# Fitting a nanobody to a helical face of uridine kinase

A surface that mixes hydrocarbon with charge poses a difficult problem: a binder must cover the greasy parts without burying charged groups that lack a partner. This site on a uridine kinase from Nocardiaceae was such a surface, built from helices and flanked by loops and strands. The binder was a 114-residue nanobody, numbered here sequentially along its chain rather than by an antibody convention. Every structure and binding effect described here was computed, not measured.

Target sequence: MIAFRPVAPDGLIELVATRAASAPDVRVVAISGADAADPVEFAERVAARLRLSGRPAAVVSLHDYVRPASLRFEHGHRDDYSYRHGWFDYPALLREVVTALRERRQWLPRLWDEAADRSARASVVEAGPGQVLLIAGPMLHGRGLDPDVVVQLTLSRGALERRTRPENLWTIDPLLAHDAAIDAPADIVVRYDHPDRPAISAGP

Starting nanobody: QVQLQESGGGLVQAGGSLRLSCAASGSISSSDIMGWYRQAPGKQREFVAISYEDILLYAGSVKGRFTISRDNAKNTVYLQMNSLEPEDTAVYYCNVKKDFRDYWGQGTQVTVSA

In silico complex, binder last:
């Protein structure tokens, strides 16, 4: 049985930042969570804390790594399989962010402009010493990205229903199906139904 | 303001043990993070261990050999270092994280001879 312990919201940020910075070399941290958990905002708070300690840190949003609309909408605009398997370009994240950071000390911060449905035309960014990259977005856990730390922001179905915009309620089932298929726990699991009262379980 | 006083460093043979202590003065609560970092000559300061209430985290290189503990009544954090190796030779720094600020001690030298 995994025991969850309540933590203050600021303490949660401190713990994740400490884990992210636990080695001096470049680091990749996956902040996996449904959009309703606001994983990008969470990652930005962690990055800000890391910078206060003098550690270079930046966030990469999965919403800058969506596939083109022609691929996402091939089987309709609300297809569960497409959302789970064909919406976000996880192979491009591995190549342009994770591998690029580790091998070339650089990364591409944005691949695709979702609104314009075209290349983001972003420039590659050079890493600082010990650069931390926080990749944030849905269903990151279990994608073969080989992150140094995985943080899972977990919402119950009820919290997903309350916090998901009505036009996106169809995404709840594929999100839960992905989470149910993962057989390895994240390094830090967060019960995040109420962001002002989070609880964590850390380590296997 | 937080002030930190480390003690317990020294010279020890490989396989031996040392216990470090760090007393914090000033306004510290049990919800503030206390911990240990170390810096070997020519290397960057690296994480060793932290204590946040009953949550303990360790660097992979020390897990199973080092134990962090905390006496909240005395605002003191300890590092029990067992099975010491020459690679553990470093200046060990006490750290407190409070209100998103880092407070550091002056450090205590640990030297592990072969």
């Amino acid at each position: 049985m995994i025991a969850f312990r309540p933590v203050a919201p600021d303490g949660l940020i401190e713990l994740v930042a400490t884990r992210a910075a636990s080695a001096p070399d470049v680091r990749v941290v996956a902040i996996s969570g449904a959009d309703a958990a606001d994983p990008v905002e969470f990652a930005e708070r962690v990055a800000a804390r890391l910078r206060l300690s003098g550690r270079p840190a930046a966030v990469v949003s999965l919403h800058d790594y969506v596939r083109p609309a022609s691929l996402r909408f091939e089987h309709g605009h609300r297809d569960d399989y497409s959302y789970r398997h064909g919406w976000f370009d996880y192979p491009a994240l591995l190549r342009e962010v994770v591998t690029a950071l580790r091998e070339r000390r650089q990364w591409l911060p944005r691949l695709w402009d979702e609104a314009a449905d075209r290349s983001a035309r972003a420039s590659v960014v050079e890493a600082g010493p010990g650069q931390v990259l926080l990749i944030a977005g849905p269903m990151l856990h279990g994608r073969g990205l080989d992150p140094d730390v995985v943080v899972q922001l977990t919402l119950s179905r009820g919290a997903l229903e309350r916090r998901t915009r009505p036009e996106n309620l169809w995404t709840i089932d594929p999100l839960l199906a992905h989470d149910a298929a993962i057989d390895a726990p994240a390094d830090i699991v967060v019960r995040y139904d109420h962001p002002d009262r989070p609880a964590i379980s850390a380590g296997p | 303001q937080v002030q930190l006083q480390e003690s317990g460093g020294g010279l020890v043979q490989a396989g031996g043990s040392l216990r470090l202590s760090c007393a914090a003065s000033g306004s510290i609560s049990s919800s503030d993070i206390m911990g240990w970092y170390r810096q070997a000559p020519g290397k960057q300061r690296e994480f060793v261990a932290i204590s946040y209430e009953d949550i303990l985290l360790y660097a992979g290189s020390v897990k199973g050999r080092f134990t962090i503990s905390r006496d909240n009544a005395k605002n003191t954090v300890y590092l029990q270092m067992n099975s010491l190796e020459p690679e553990d030779t470093a200046v060990y720094y006490c750290n407190v994280k409070k209100d998103f600020r880092d407070y550091w001690g002056q450090g205590t030298q640990v030297t592990v001879s072969a």

In the starting model, the nanobody's Ile33, Phe47, Ile50, Tyr52 and Ile55 covered a patch centered on the target's helical Glu14, Leu15 and Thr18. From the third binding loop, CDR3, Lys97 and Phe100 also met Glu14. At the edges, the binder's Asp54 and Asp102 formed salt bridges with the target's Arg5 and Arg49, respectively.

All mutations were in the nanobody. Each mutant was made from, and compared with, the baseline, meaning the best design up to that point.

## 1. Tyr52 to Thr

Changing Tyr52 to Thr in CDR2 was strongly disfavored by the calculation. The tyrosine had rested on the target's Val7, Gly11 and Leu15, whereas the mutant could not be placed reliably. Glycine leaves room for a flat ring to approach a helix, and threonine was probably too short to fill that space.

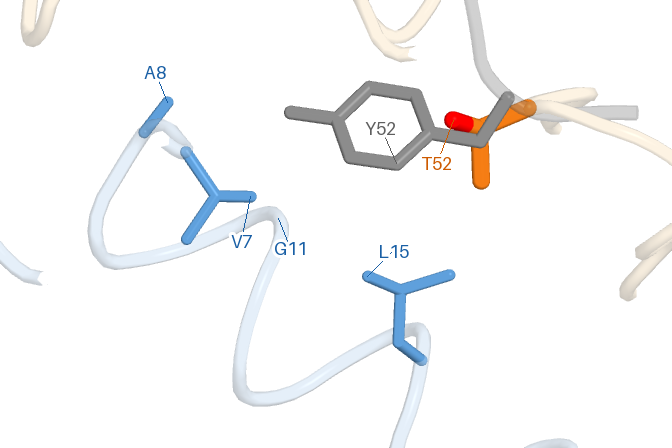
Tyr52 to Thr near Val7, Ala8, Gly11 and Leu15, with the old side chain gray, the new one orange and target residues blue. Throughout, dashed lines are the polar contacts of just the one model drawn; the text counts only contacts that most of the models share.

## 2. Ile50 to Tyr, Asp54 to Gly

Combining Ile50 to Tyr with Asp54 to Gly, both in CDR2, ranked far worse. Ile50 had touched the target's Thr18, and Asp54 had paired with its Arg5. No dependable binding arrangement emerged, and either the added bulk or the lost charge could have been responsible.

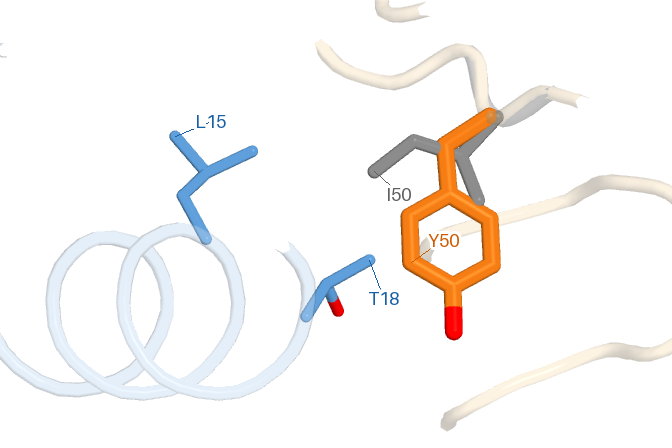
Ile50 to Tyr near target Leu15 and Thr18, overlaid on the baseline pose.

## 3. Ile50 to Tyr

On its own, Ile50 to Tyr was computed to be highly unfavorable. The model again failed to settle on a pose, so this mutation sufficed even with Asp54 intact. The space beside the target's Thr18 probably could not accept a long, rigid ring.

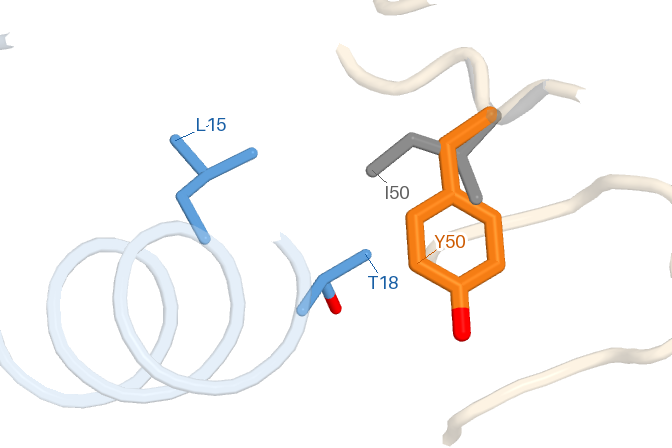
The single Ile50 to Tyr mutation beside target Leu15 and Thr18, superimposed on the baseline pose.

## 4. Glu53 to Gly, Asp99 to Glu

Glu53 to Gly in CDR2, together with Asp99 to Glu in CDR3, was expected to help and became the baseline. Neither position touched the target consistently before or after, so direct contacts did not explain the gain. Glycine may have allowed CDR2 a more comfortable backbone shape, but the two contributions were not separated.

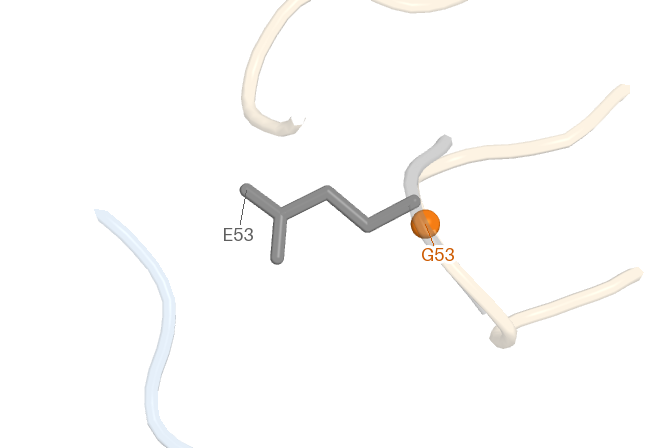
Glu53 to Gly, with no target residue close enough to draw.

## 5. Tyr52 to Phe, Leu57 to Glu

The CDR2 pair Tyr52 to Phe and Leu57 to Glu ranked worse. Phenylalanine still covered the target's Val7, Gly11 and Leu15 but, lacking a hydroxyl, lost the hydrogen bond that Tyr52 made to the Ala8 backbone in this baseline. Glu57 formed a salt bridge with the target's Arg19, which leucine had only grazed. Elsewhere, the binder's Lys63 lost contact with the target's Pro204. Exposed salt bridges often yield little because both charges must shed water, and this one apparently did not offset the losses.

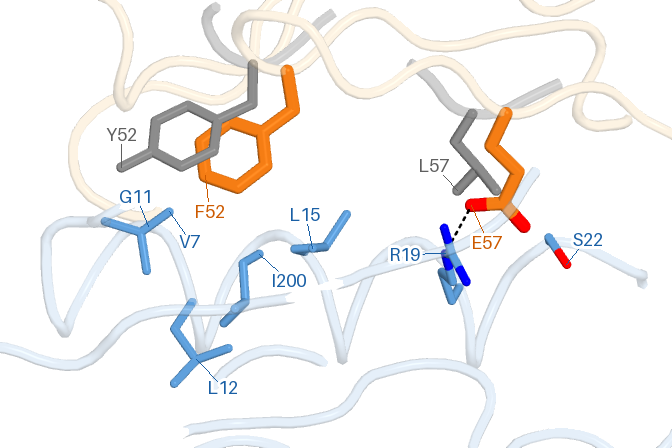
Tyr52 to Phe and Leu57 to Glu among target residues including Val7, Gly11, Leu15 and Arg19.

## 6. Leu56 to Phe, Tyr58 to Phe

The calculation favored Leu56 to Phe with Tyr58 to Phe, and both CDR2 mutations entered the baseline. Neither old residue had held a steady target contact. Phe56 now made a backbone-to-backbone hydrogen bond with the target's Gly203, which Phe58 lightly brushed. Because that bond used no side-chain atoms, the benefit may have come from repositioning the loop.

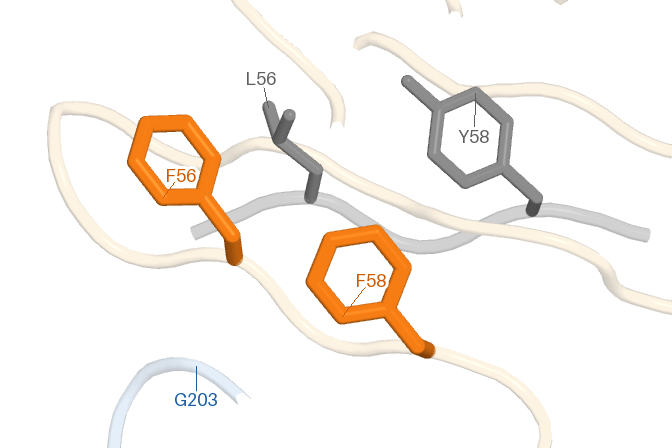
Leu56 to Phe and Tyr58 to Phe near target Gly203.

## 7. Tyr52 to Gly, Asp54 to Ser

Tyr52 to Gly plus Asp54 to Ser was expected to hurt greatly. The mutant gave up both the ring over the target's Val7, Gly11 and Leu15 and the charge facing Arg5, and it had no credible docked position. Removing two neighboring supports probably left CDR2 little to hold.

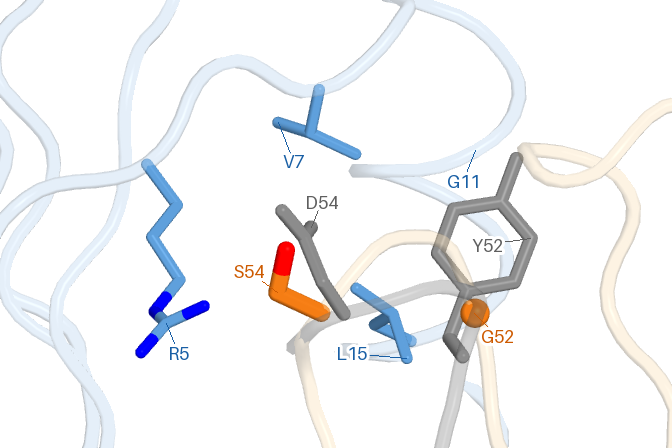
Tyr52 to Gly and Asp54 to Ser beside target Arg5, Val7, Gly11 and Leu15.

## 8. Asp54 to Pro, Phe100 to Tyr

A mutant carrying Asp54 to Pro and Phe100 to Tyr ranked far below the baseline. Asp54 had bridged to the target's Arg5, while Phe100 at this stage lay against its Arg49 and Leu52. Proline removes the charge and constrains the backbone, and tyrosine adds a polar tip. With the pose uncertain, their effects could not be distinguished.

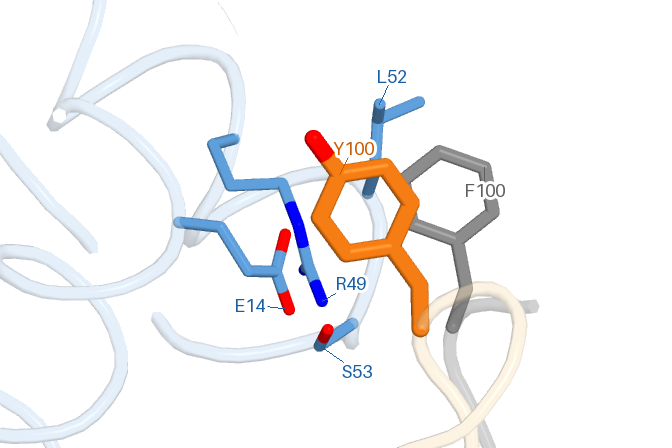
Phe100 to Tyr near target Glu14, Arg49, Leu52 and Ser53, laid onto the baseline pose.

## 9. Ile33 to Thr, Tyr52 to Lys

Ile33 to Thr in CDR1, paired with Tyr52 to Lys, was computed to be very unfavorable. Ile33 had contacted the target's Glu14 and Leu15, adjoining the patch under Tyr52. No reliable complex was obtained, plausibly because both replacements brought polar groups toward a surface suited to hydrocarbon.

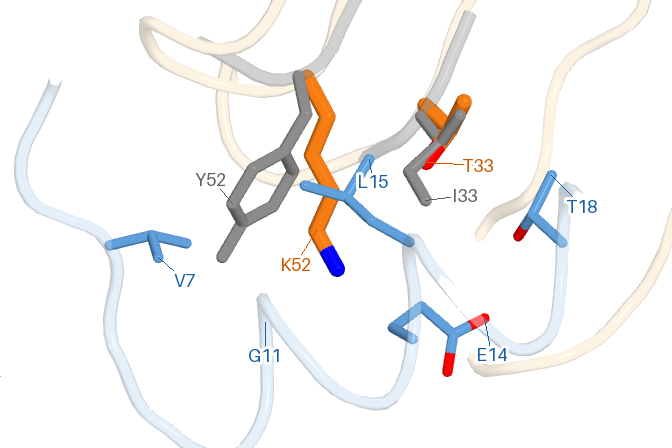
Tyr52 to Lys and Ile33 to Thr on the baseline pose, near target Val7, Gly11, Glu14, Leu15 and Thr18.

## 10. Tyr52 to Glu, Asp54 to Asn

The calculation heavily disfavored Tyr52 to Glu with Asp54 to Asn. Glutamate offered charge to the target's nonpolar Val7, Gly11 and Leu15, while asparagine withdrew it from Arg5. Either mismatch might explain why the nanobody's placement became unreliable.

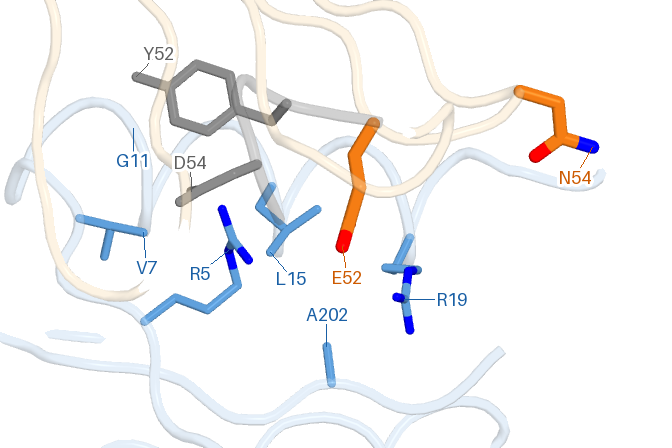
Tyr52 to Glu and Asp54 to Asn near target residues including Arg5, Val7, Gly11 and Leu15.

## 11. Lys97 to His

Replacing Lys97 with His ranked much worse. Lysine had leaned on the target's Thr18 in this baseline, and the mutant found no convincing pose. Histidine is shorter, stiffer and mostly neutral, so it may have lacked the reach or the positive charge that suited a position near the target's Glu14.

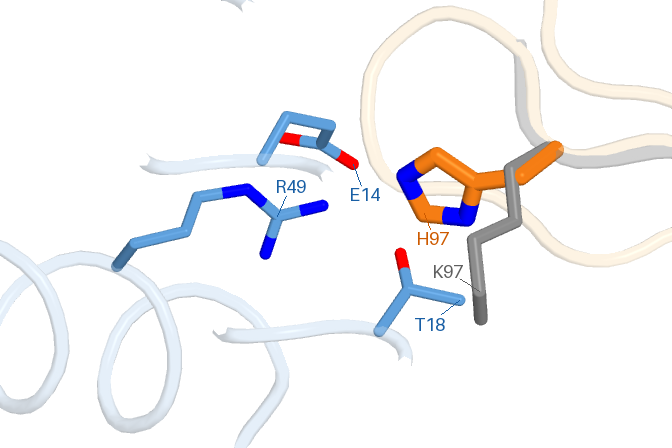
Lys97 to His near target Glu14, Thr18 and Arg49, overlaid on the baseline pose.

## 12. Tyr52 to Arg, Phe56 to Trp

Together, Tyr52 to Arg and Phe56 to Trp were expected to hurt severely. Neither the coverage of the target's Val7, Gly11 and Leu15 nor the backbone bond to Gly203 could be confirmed, since the pose was undetermined. Arginine's charge probably suited the nonpolar patch poorly, although the larger tryptophan could also have disturbed the loop.

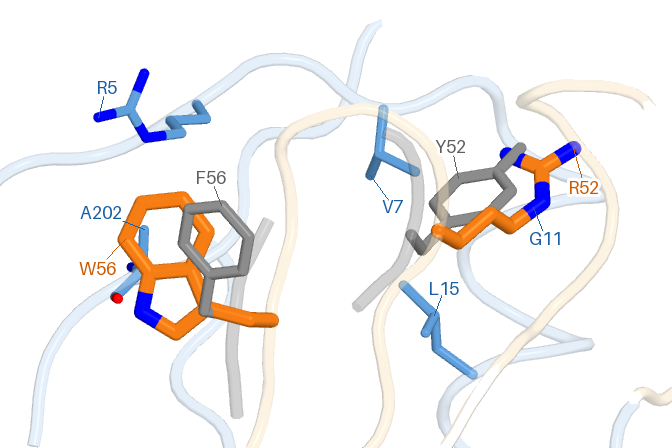
Tyr52 to Arg and Phe56 to Trp with target Arg5, Val7, Gly11, Leu15 and Ala202.

## 13. Phe100 to Tyr

Tested alone, Phe100 to Tyr was strongly disfavored by the calculation. The ring stayed against the target's Arg49 but lost Leu52. The only chemical difference was a hydroxyl, which suggested that this space had no room or suitable partner for a polar tip.

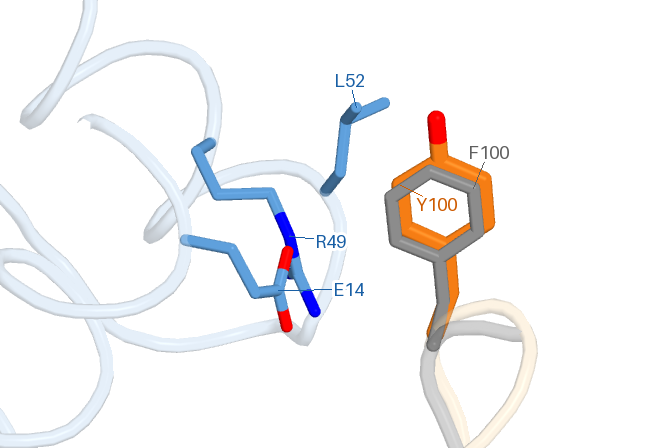
Phe100 to Tyr beside target Glu14, Arg49 and Leu52.

## 14. Asp54 to Tyr, Lys97 to His

Asp54 to Tyr combined with Lys97 to His ranked far worse. The old residues had engaged the target's Arg5 and Thr18, respectively, and the new ones could not be positioned with confidence. Since His97 alone had done similar damage, this revealed little about Tyr54.

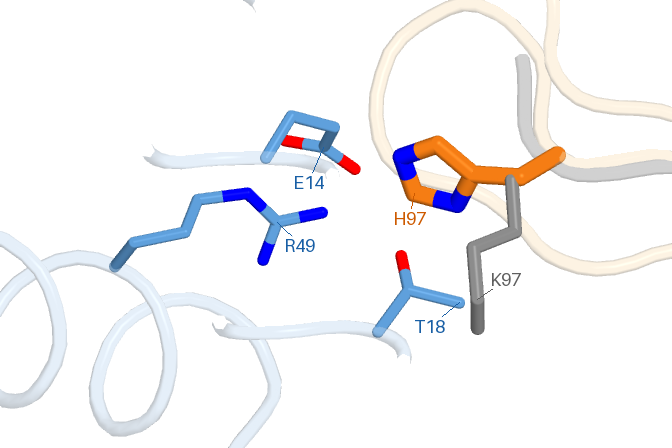
Lys97 to His from the double mutant, laid onto the baseline pose near target Glu14, Thr18 and Arg49.

## 15. Ile50 to Leu

Ile50 to Leu was computed to be favorable and was carried forward. Leucine kept the contact with the target's Thr18 and also reached Leu15, although the binder's Ile33 lost its own contact with Leu15. Leucine has the same volume as isoleucine but branches farther from the backbone, which probably improved the fit without the bulk of tyrosine.

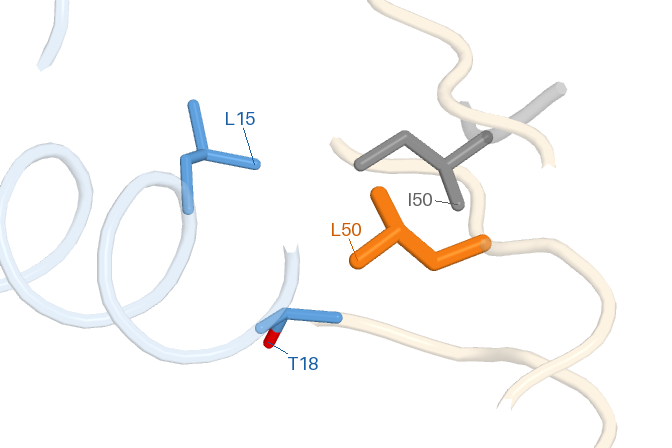
Ile50 to Leu beside target Leu15 and Thr18.

## 16. Phe58 to Tyr

Returning Phe58 to Tyr was expected to hurt substantially. Neither ring contacted the target consistently here, so the interface offered no direct explanation. The result did support retaining Phe58, perhaps for an effect within the nanobody itself.

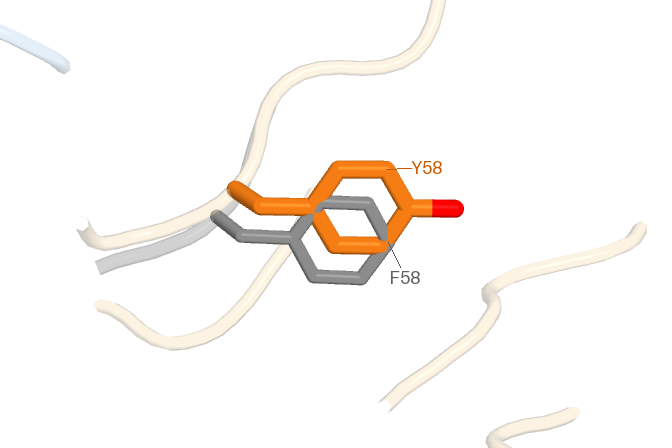
Phe58 to Tyr, with no target residue within drawing range.

## 17. Asp54 to Asn, Glu99 to Gly

The mutant with Asp54 to Asn and Glu99 to Gly ranked much worse. Asn54 still touched the target's Arg5, but a hydrogen bond involving backbone replaced the salt bridge. Position 99 had no steady target contact either way. Elsewhere, the binder's Tyr52 lost its bond to the target's Ala8, and Phe100 lost the contacts it had in this baseline with Asp10 and Ile13. The missing charge, a looser CDR3, or both could have been responsible.

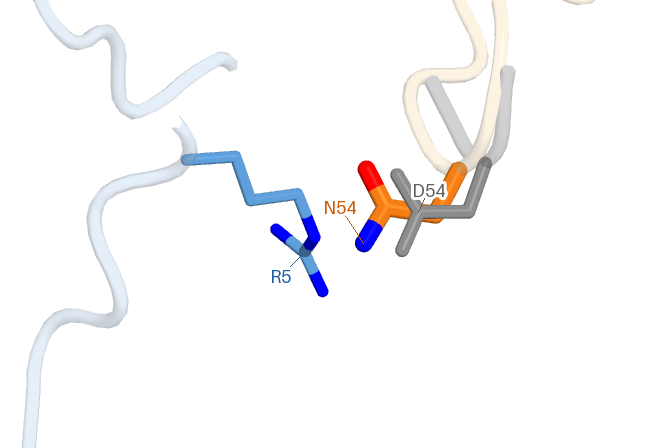
Asp54 to Asn beside target Arg5.

## The resulting design

The best design was mutant 15, which carried Leu50, Gly53, Phe56, Phe58 and Glu99. It ranked far better than the start, and its predicted interface was moderately confident. The earlier bond between Phe56 and the target's Gly203 was not among its contacts.

Final nanobody: QVQLQESGGGLVQAGGSLRLSCAASGSISSSDIMGWYRQAPGKQREFVALSYGDIFLFAGSVKGRFTISRDNAKNTVYLQMNSLEPEDTAVYYCNVKKEFRDYWGQGTQVTVSA

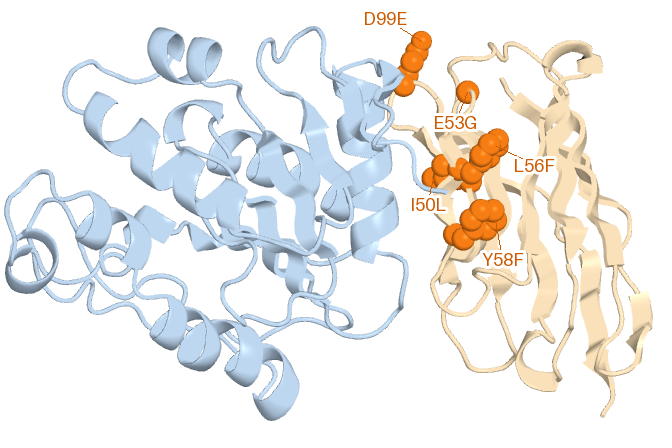
The final complex, with the target pale blue, the binder pale orange and side chains that differ from the start shown as orange spheres.

## What this target wants from a binder

The predictions favored a closely fitted, largely nonpolar center. Binder position 50 suited leucine against the target's Leu15 and Thr18, while position 52 suited tyrosine, with its ring over Val7, Gly11 and Leu15 and a hydrogen bond to the Ala8 backbone. Phenylalanine at 100 covered the target's Asp10, Ile13, Glu14 and Arg49. The binder's Ile33, Phe47, Ile55 and Leu57 completed the surface, though none was tested alone.

Around that center, the calculations favored lysine over histidine at 97, beside the target's Glu14, despite the nearby like charge of Arg49. The binder's Asp54 and Asp102 supplied salt bridges to Arg5 and Arg49. Every mutant lacking Asp54 ranked far worse, but each had a second mutation, and Asp102 was never varied.

The predictions argued against tyrosine at 50, 58 or 100 and against small or charged residues at 52, although only threonine was tested there alone. They favored keeping Gly53, Phe56, Phe58 and Glu99, none of which held a steady target contact in the final model.